Biochemist: How does a small helical protein grip a surface that mixes bulky tryptophans with charged side chains, much of it on loops? The target is a TlpA family protein disulfide reductase from Tannerella: MHGQDNSALLKVGTQAPAFTLTSIEGETISLSDFKGRYVLIDFWASWCHDCRKASPEMVALFAKYGKENITFLGVSFDDKRENWENAVKHDQLTWTHVSELKKWKETTISGQYGIRWIPTVYLIDPDGRVAYADINGRGLEKKLHEIFGRR

The starting minibinder has 76 residues: NNLSEKELEELVVDLLWEVQKNEDQIEKTIEKFIKREGISDKNALRMLEILRREMGKVKPDLVEKYEKVVERRISQ

Structural biologist: All structures and binding effects here are computed, not measured. On the binder's first helix, Trp17 sits among target Trp47, Phe77 and Trp104, while Gln20 hydrogen-bonds to the backbone of target Ile118. Binder Leu16, Val19, Met55 and Leu62 surround target Trp117. Binder Glu54 and Lys59 form salt bridges with target Arg116 and Asp50, respectively.

Biochemist: With that as the current lead, what would you expect Glu23→Ser and Arg53→His to do to binding?

Structural biologist: Probably nothing, by prediction, so the lead stays. Ser23 removes a negative loop charge near target Asp50, and His53, on the third helix, touches target Asn6 instead of Ser7. Any relief of repulsion brings no net gain.

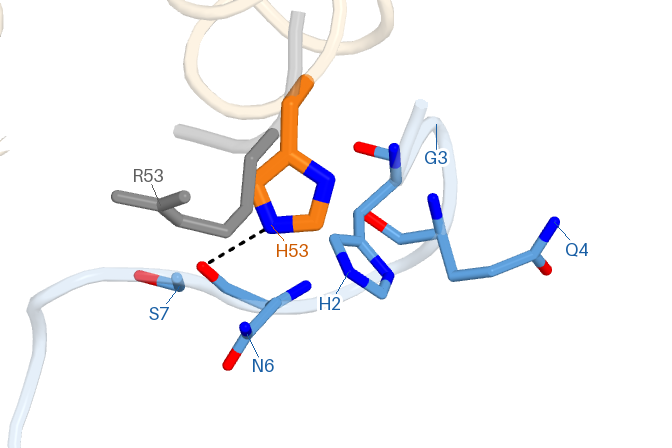
Arg53→His near target Asn6 and Ser7, with the old side chain gray, the new one orange and target residues blue. Dashes in these pictures mark polar contacts in a single prediction; the description keeps to bonds found in a majority of the models.

Biochemist: If the binder carries Leu16→Trp and Lys21→Glu, does binding get stronger?

Structural biologist: No, it is predicted to weaken greatly. Glu21 gains a salt bridge to target Lys103, but Trp16 trades target Arg116 for Ile118 and the binder shifts. Its Gln20 hydrogen bond and Glu54 salt bridge disappear, perhaps because the larger ring needs too much room.

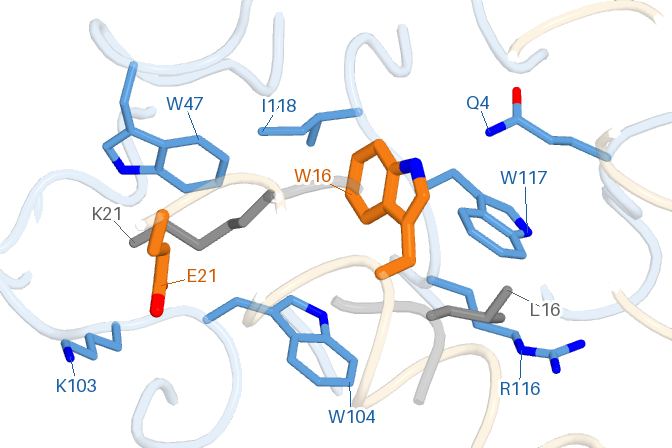
Leu16→Trp and Lys21→Glu with target Trp47, Lys103, Trp117 and Ile118.

Biochemist: So if I introduce Leu16→Met and Glu54→Asp, does binding go down?

Structural biologist: Yes, predicted binding drops. Met16 keeps target Trp117 but loses Arg116. The shorter Asp54 still pairs with that arginine, but gives up packing against it and target Ala8. Either change could contribute.

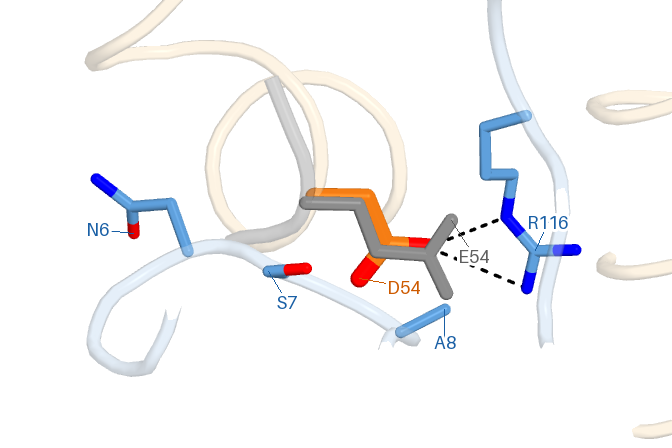
Glu54→Asp with target Asn6, Ala8 and Arg116.

Biochemist: Weaker or stronger: the binder with Leu16→Ile and Gln20→Lys?

Structural biologist: Much weaker, as modelled. Ile16 loses target Arg116, while Lys20 keeps the backbone hydrogen bond and adds a salt bridge to target Asp50. Placing a charge among nonpolar groups may cost more than that bridge returns.

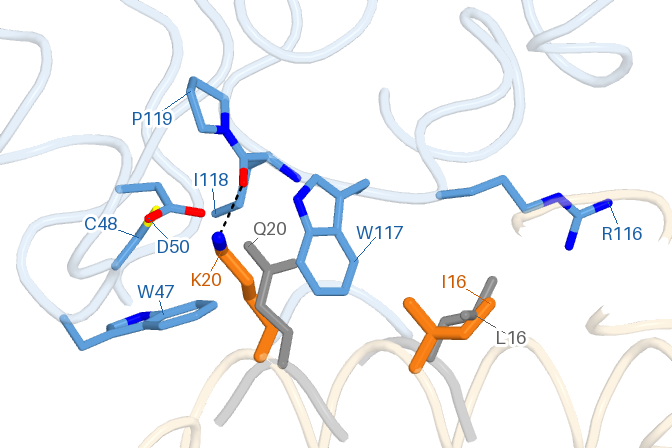
Gln20→Lys and Leu16→Ile with target Asp50, Arg116, Trp117 and Ile118.

Biochemist: Do Val13→Asp and Trp17→Met reduce affinity?

Structural biologist: Yes, computed affinity falls sharply. Asp13 replaces packing against target Arg116 with a salt bridge, but Met17 no longer reaches target Phe77, Ile115 or Ile118. A slim chain plausibly fills this hydrophobic patch less well than an indole.

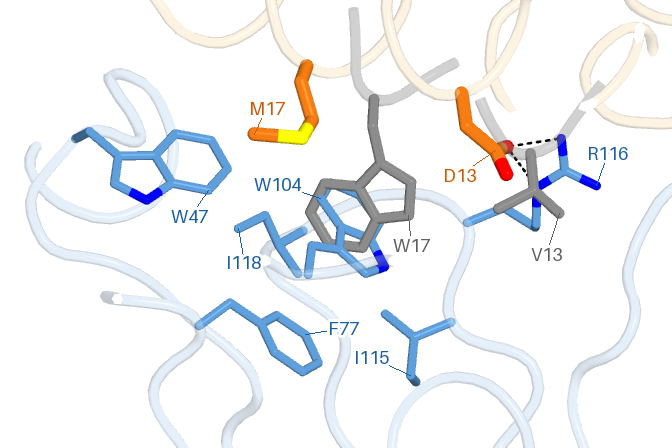
Trp17→Met and Val13→Asp with target Trp47, Phe77, Trp104 and Arg116.

Biochemist: Is the variant with Asp14→Glu and Met55→Tyr worse than the current lead?

Structural biologist: Yes, it is predicted to be worse. The longer Glu14 reaches target Trp104, but Tyr55 abandons methionine's contact with target Trp117, and binder Glu54 loses its salt bridge. The rigid ring may not fit where methionine does.

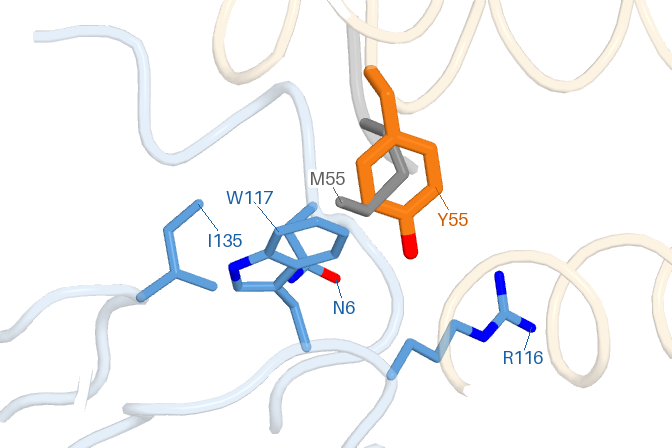
Met55→Tyr with target Asn6, Arg116 and Trp117.

Biochemist: What would you expect from Glu54→Asp with Leu62→Met?

Structural biologist: Probably no change in modelled binding. Asp54 keeps the bridge to target Arg116, while Met62, on the fourth helix, lets go of target Trp117. Aspartate seems tolerable, which casts suspicion on Met16 in the earlier pairing.

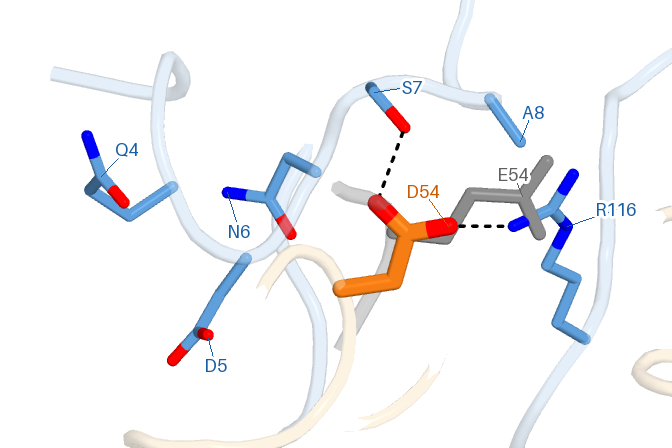
Glu54→Asp with target Ser7 and Arg116.

Biochemist: Would Asp14→Arg and Leu62→Gln strengthen binding?

Structural biologist: No, it is expected to weaken greatly. In the lead, Asp14 grazes target Lys105 and Leu62 rests against target Trp117. Charge repulsion and lost hydrophobic contact are possible, but this variant cannot be placed reliably enough to tell.

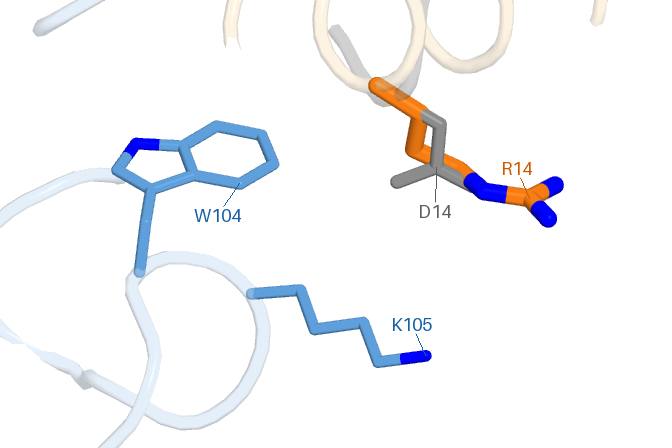
Asp14→Arg with target Trp104 and Lys105.

Biochemist: If I introduce Glu9→Asn and Lys21→Glu, does binding go down?

Structural biologist: No, predicted binding goes up, and this becomes the current lead. Asn9 brushes target Arg116, where glutamate has no lasting contact, and Glu21 stays against target Trp47. Binder Gln20 gains packing with target Trp104 and Ile118, although binder Trp17 leaves target Trp47. The helix may sit more snugly, but neither mutation can take sole credit.

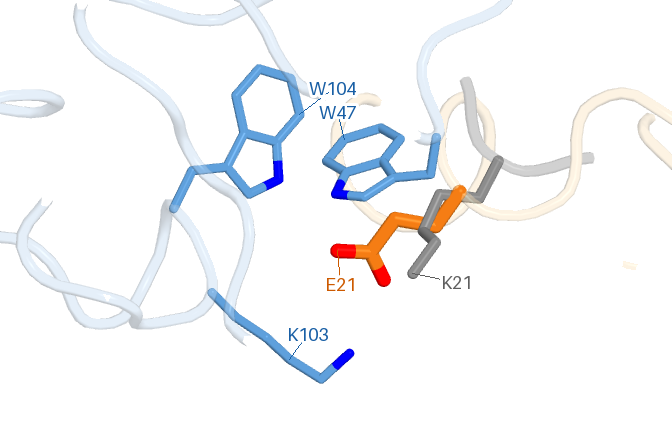
Lys21→Glu with target Trp47, Lys103 and Trp104.

Biochemist: Weaker or stronger: that new lead with Gly56→Pro and Lys57→Ala?

Structural biologist: Far weaker, by prediction. Pro56 picks up target His2, while Ala57 loses glancing contacts with target Asp5 and Arg138. The binder shifts, separating its Val19, Val58 and Lys59 from target Trp117, Ile135 and Asp50, respectively. Proline may distort the third helix.

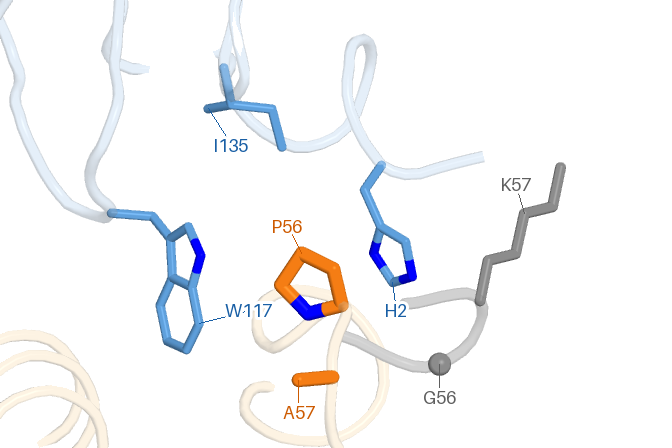
Lys57→Ala and Gly56→Pro with target His2, Trp117 and Ile135, the old binder overlaid on the new pose.

Biochemist: Do Gln20→Leu and Arg53→Phe reduce affinity?

Structural biologist: Yes, computed affinity decreases. Phe53 gains contact with target Ser7, and Leu20 still lies against target Trp117 and Ile118. Its side chain cannot make glutamine's hydrogen bond, however, which is a likely cost.

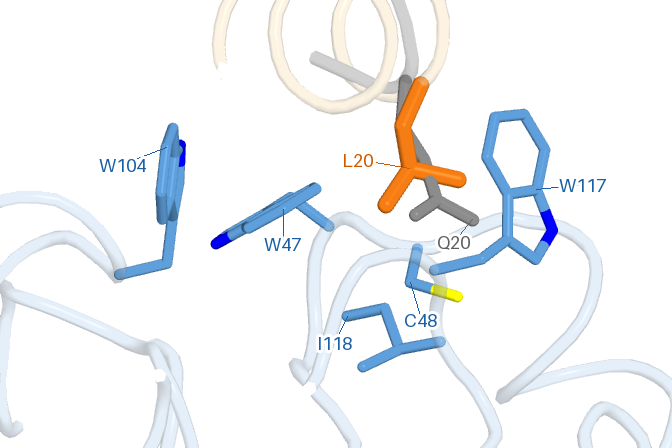
Gln20→Leu with target Trp47, Trp117 and Ile118.

Biochemist: Is the variant with Gln20→Ile and Glu54→His worse than the current lead?

Structural biologist: Yes, far worse in the prediction. It removes the amide that bonds to target Ile118 and the acid that pairs with target Arg116. No trustworthy arrangement emerges, so the new contacts are unknown.

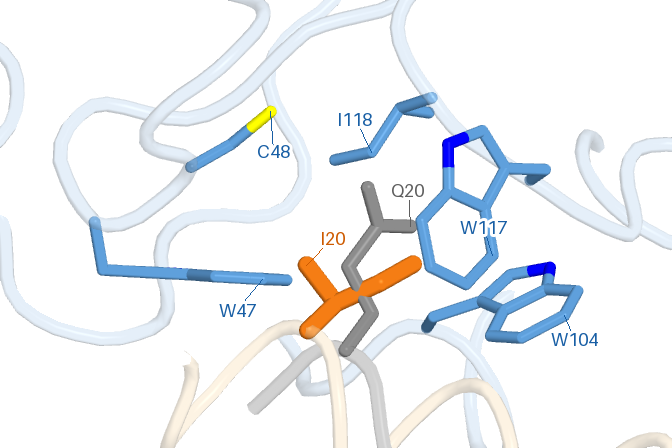
Gln20→Ile with target Trp104, Trp117 and Ile118.

Biochemist: What should Gln20→Arg and Lys57→Arg do to binding?

Structural biologist: Probably weaken it greatly, as modelled. Arg20 keeps the backbone hydrogen bond and pairs with target Asp50, but like lysine it brings charge among tryptophans. Arg57 also puts positive charge close to target Arg138. Both could hurt.

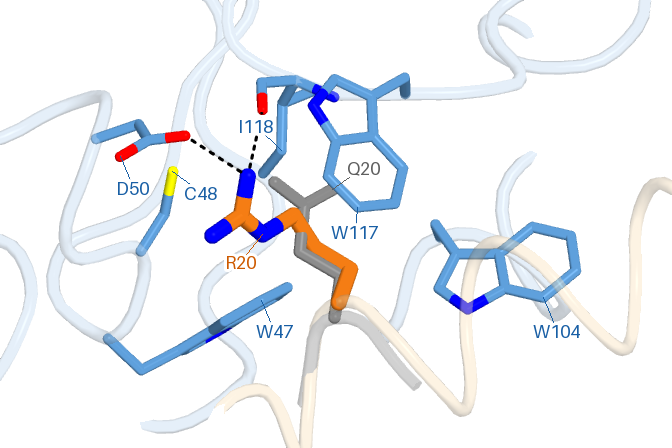
Gln20→Arg with target Trp47, Asp50, Trp117 and Ile118.

Biochemist: If the binder carries Glu54→Leu and Lys59→Glu, does binding get stronger?

Structural biologist: No, it is predicted to be much weaker. Leu54 still touches target Arg116 but loses the salt bridge, along with hydrogen bonds to target Ser7. In the binder's loop, Glu59 faces target Asp50, presumably turning attraction into repulsion.

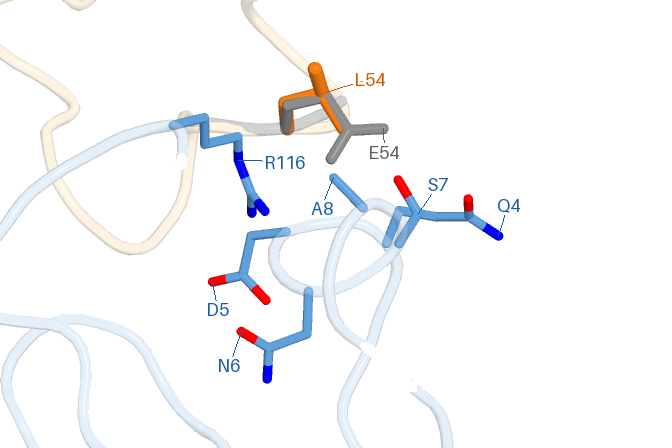
Glu54→Leu with target Ser7 and Arg116.

Biochemist: And with Glu23→Tyr and Lys57→Gly, does binding go down?

Structural biologist: Yes, computed binding drops steeply. Tyr23 exchanges a like-charge encounter with target Asp50 for packing against target His49, but Gly57 makes no stable contact. Nearby, binder Val58 loses target Ile135 and binder Lys59 loses its bridge, suggesting that glycine loosens the helix end.

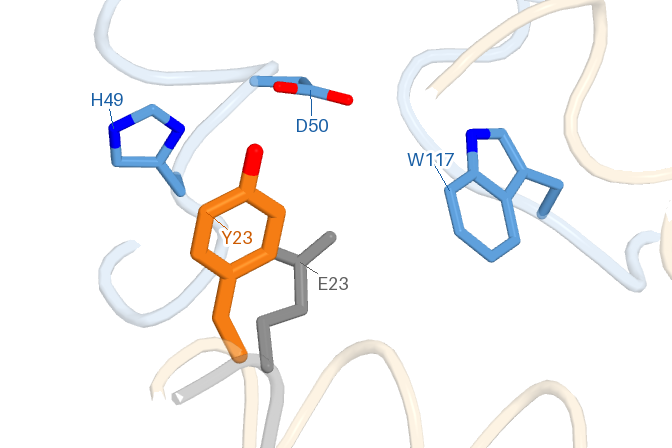
Glu23→Tyr with target His49, Asp50 and Trp117.

Biochemist: Weaker or stronger: the binder with Glu10→Lys and Val13→Thr?

Structural biologist: Stronger, by prediction, so both carry forward into the current lead. Threonine resembles valine in shape and keeps its packing against target Arg116 while adding a hydrogen bond. Binder Asn9 and Trp17 also gain contacts with that arginine. Position 10 has no persistent contact before or after, though lysine could help indirectly.

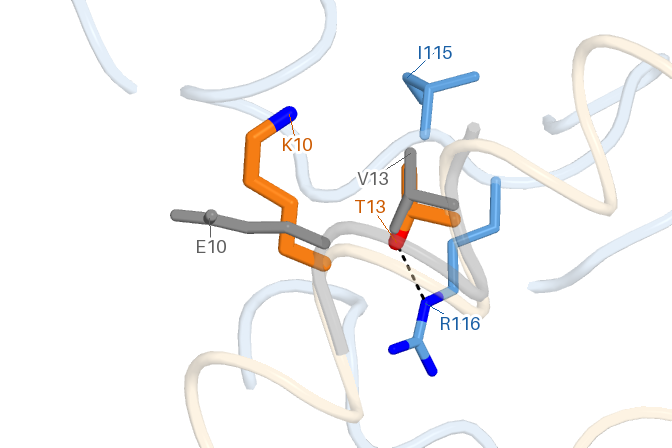
Val13→Thr and Glu10→Lys with target Ile115 and Arg116.

Biochemist: Do Arg53→Lys and Arg73→Val reduce affinity?

Structural biologist: No, predicted affinity seems steady, and the lead stays. Arg53 only skims target Asp5, Lys53 has no lasting contact, and position 73, on the fourth helix, engages the target with neither side chain.

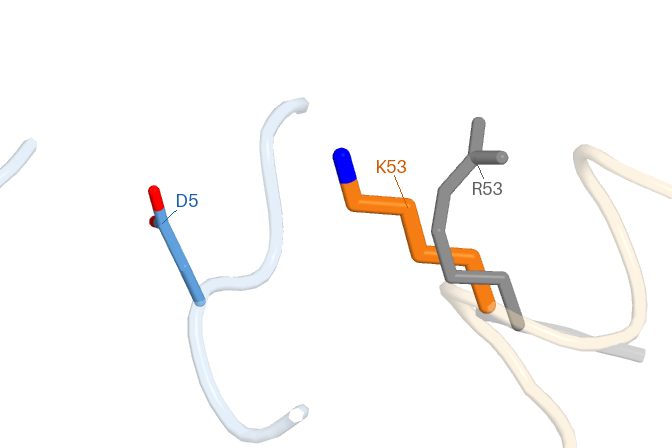
Arg53→Lys with target Asp5.

Biochemist: Which design comes out best overall?

Structural biologist: The one carrying Glu9→Asn, Glu10→Lys, Val13→Thr and Lys21→Glu, which has a confidently modelled interface and is predicted to bind better than the start: NNLSEKELNKLVTDLLWEVQENEDQIEKTIEKFIKREGISDKNALRMLEILRREMGKVKPDLVEKYEKVVERRISQ

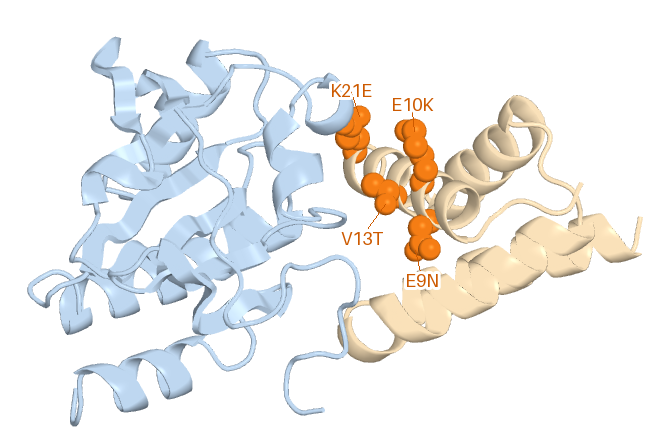
The final complex, with the target pale blue, the binder pale orange and side chains that differ from the start as orange spheres.

Biochemist: What does this target want from a binder?

Structural biologist: The mutations come in pairs, so preferences at single positions are inferences. The predictions favor a large aromatic at binder position 17, beside target Trp104, and nonpolar Leu16, Val19 and Met55 around target Trp117. Binder Leu62 joins them, though methionine seems tolerated there. Position 20 favors neutral glutamine, which both packs and bonds to the target's Ile118 backbone.

Around that core, they favor small polar binder residues, Asn9 and Thr13, bonding to target Arg116, with an acid at 54 pairing with it. Binder Glu21 lies against target Trp47, binder Val58 covers target Ile135, and binder Lys59 answers target Asp50. Binder position 53 appears more forgiving.

They argue against reshaping the binder's Leu16, shrinking Trp17, putting a positive or purely nonpolar side chain at 20, removing the complementary charges at 54 and 59, or introducing proline or glycine near the end of the third helix. An extra salt bridge does not appear to make up for disturbing the packing around the target's tryptophans.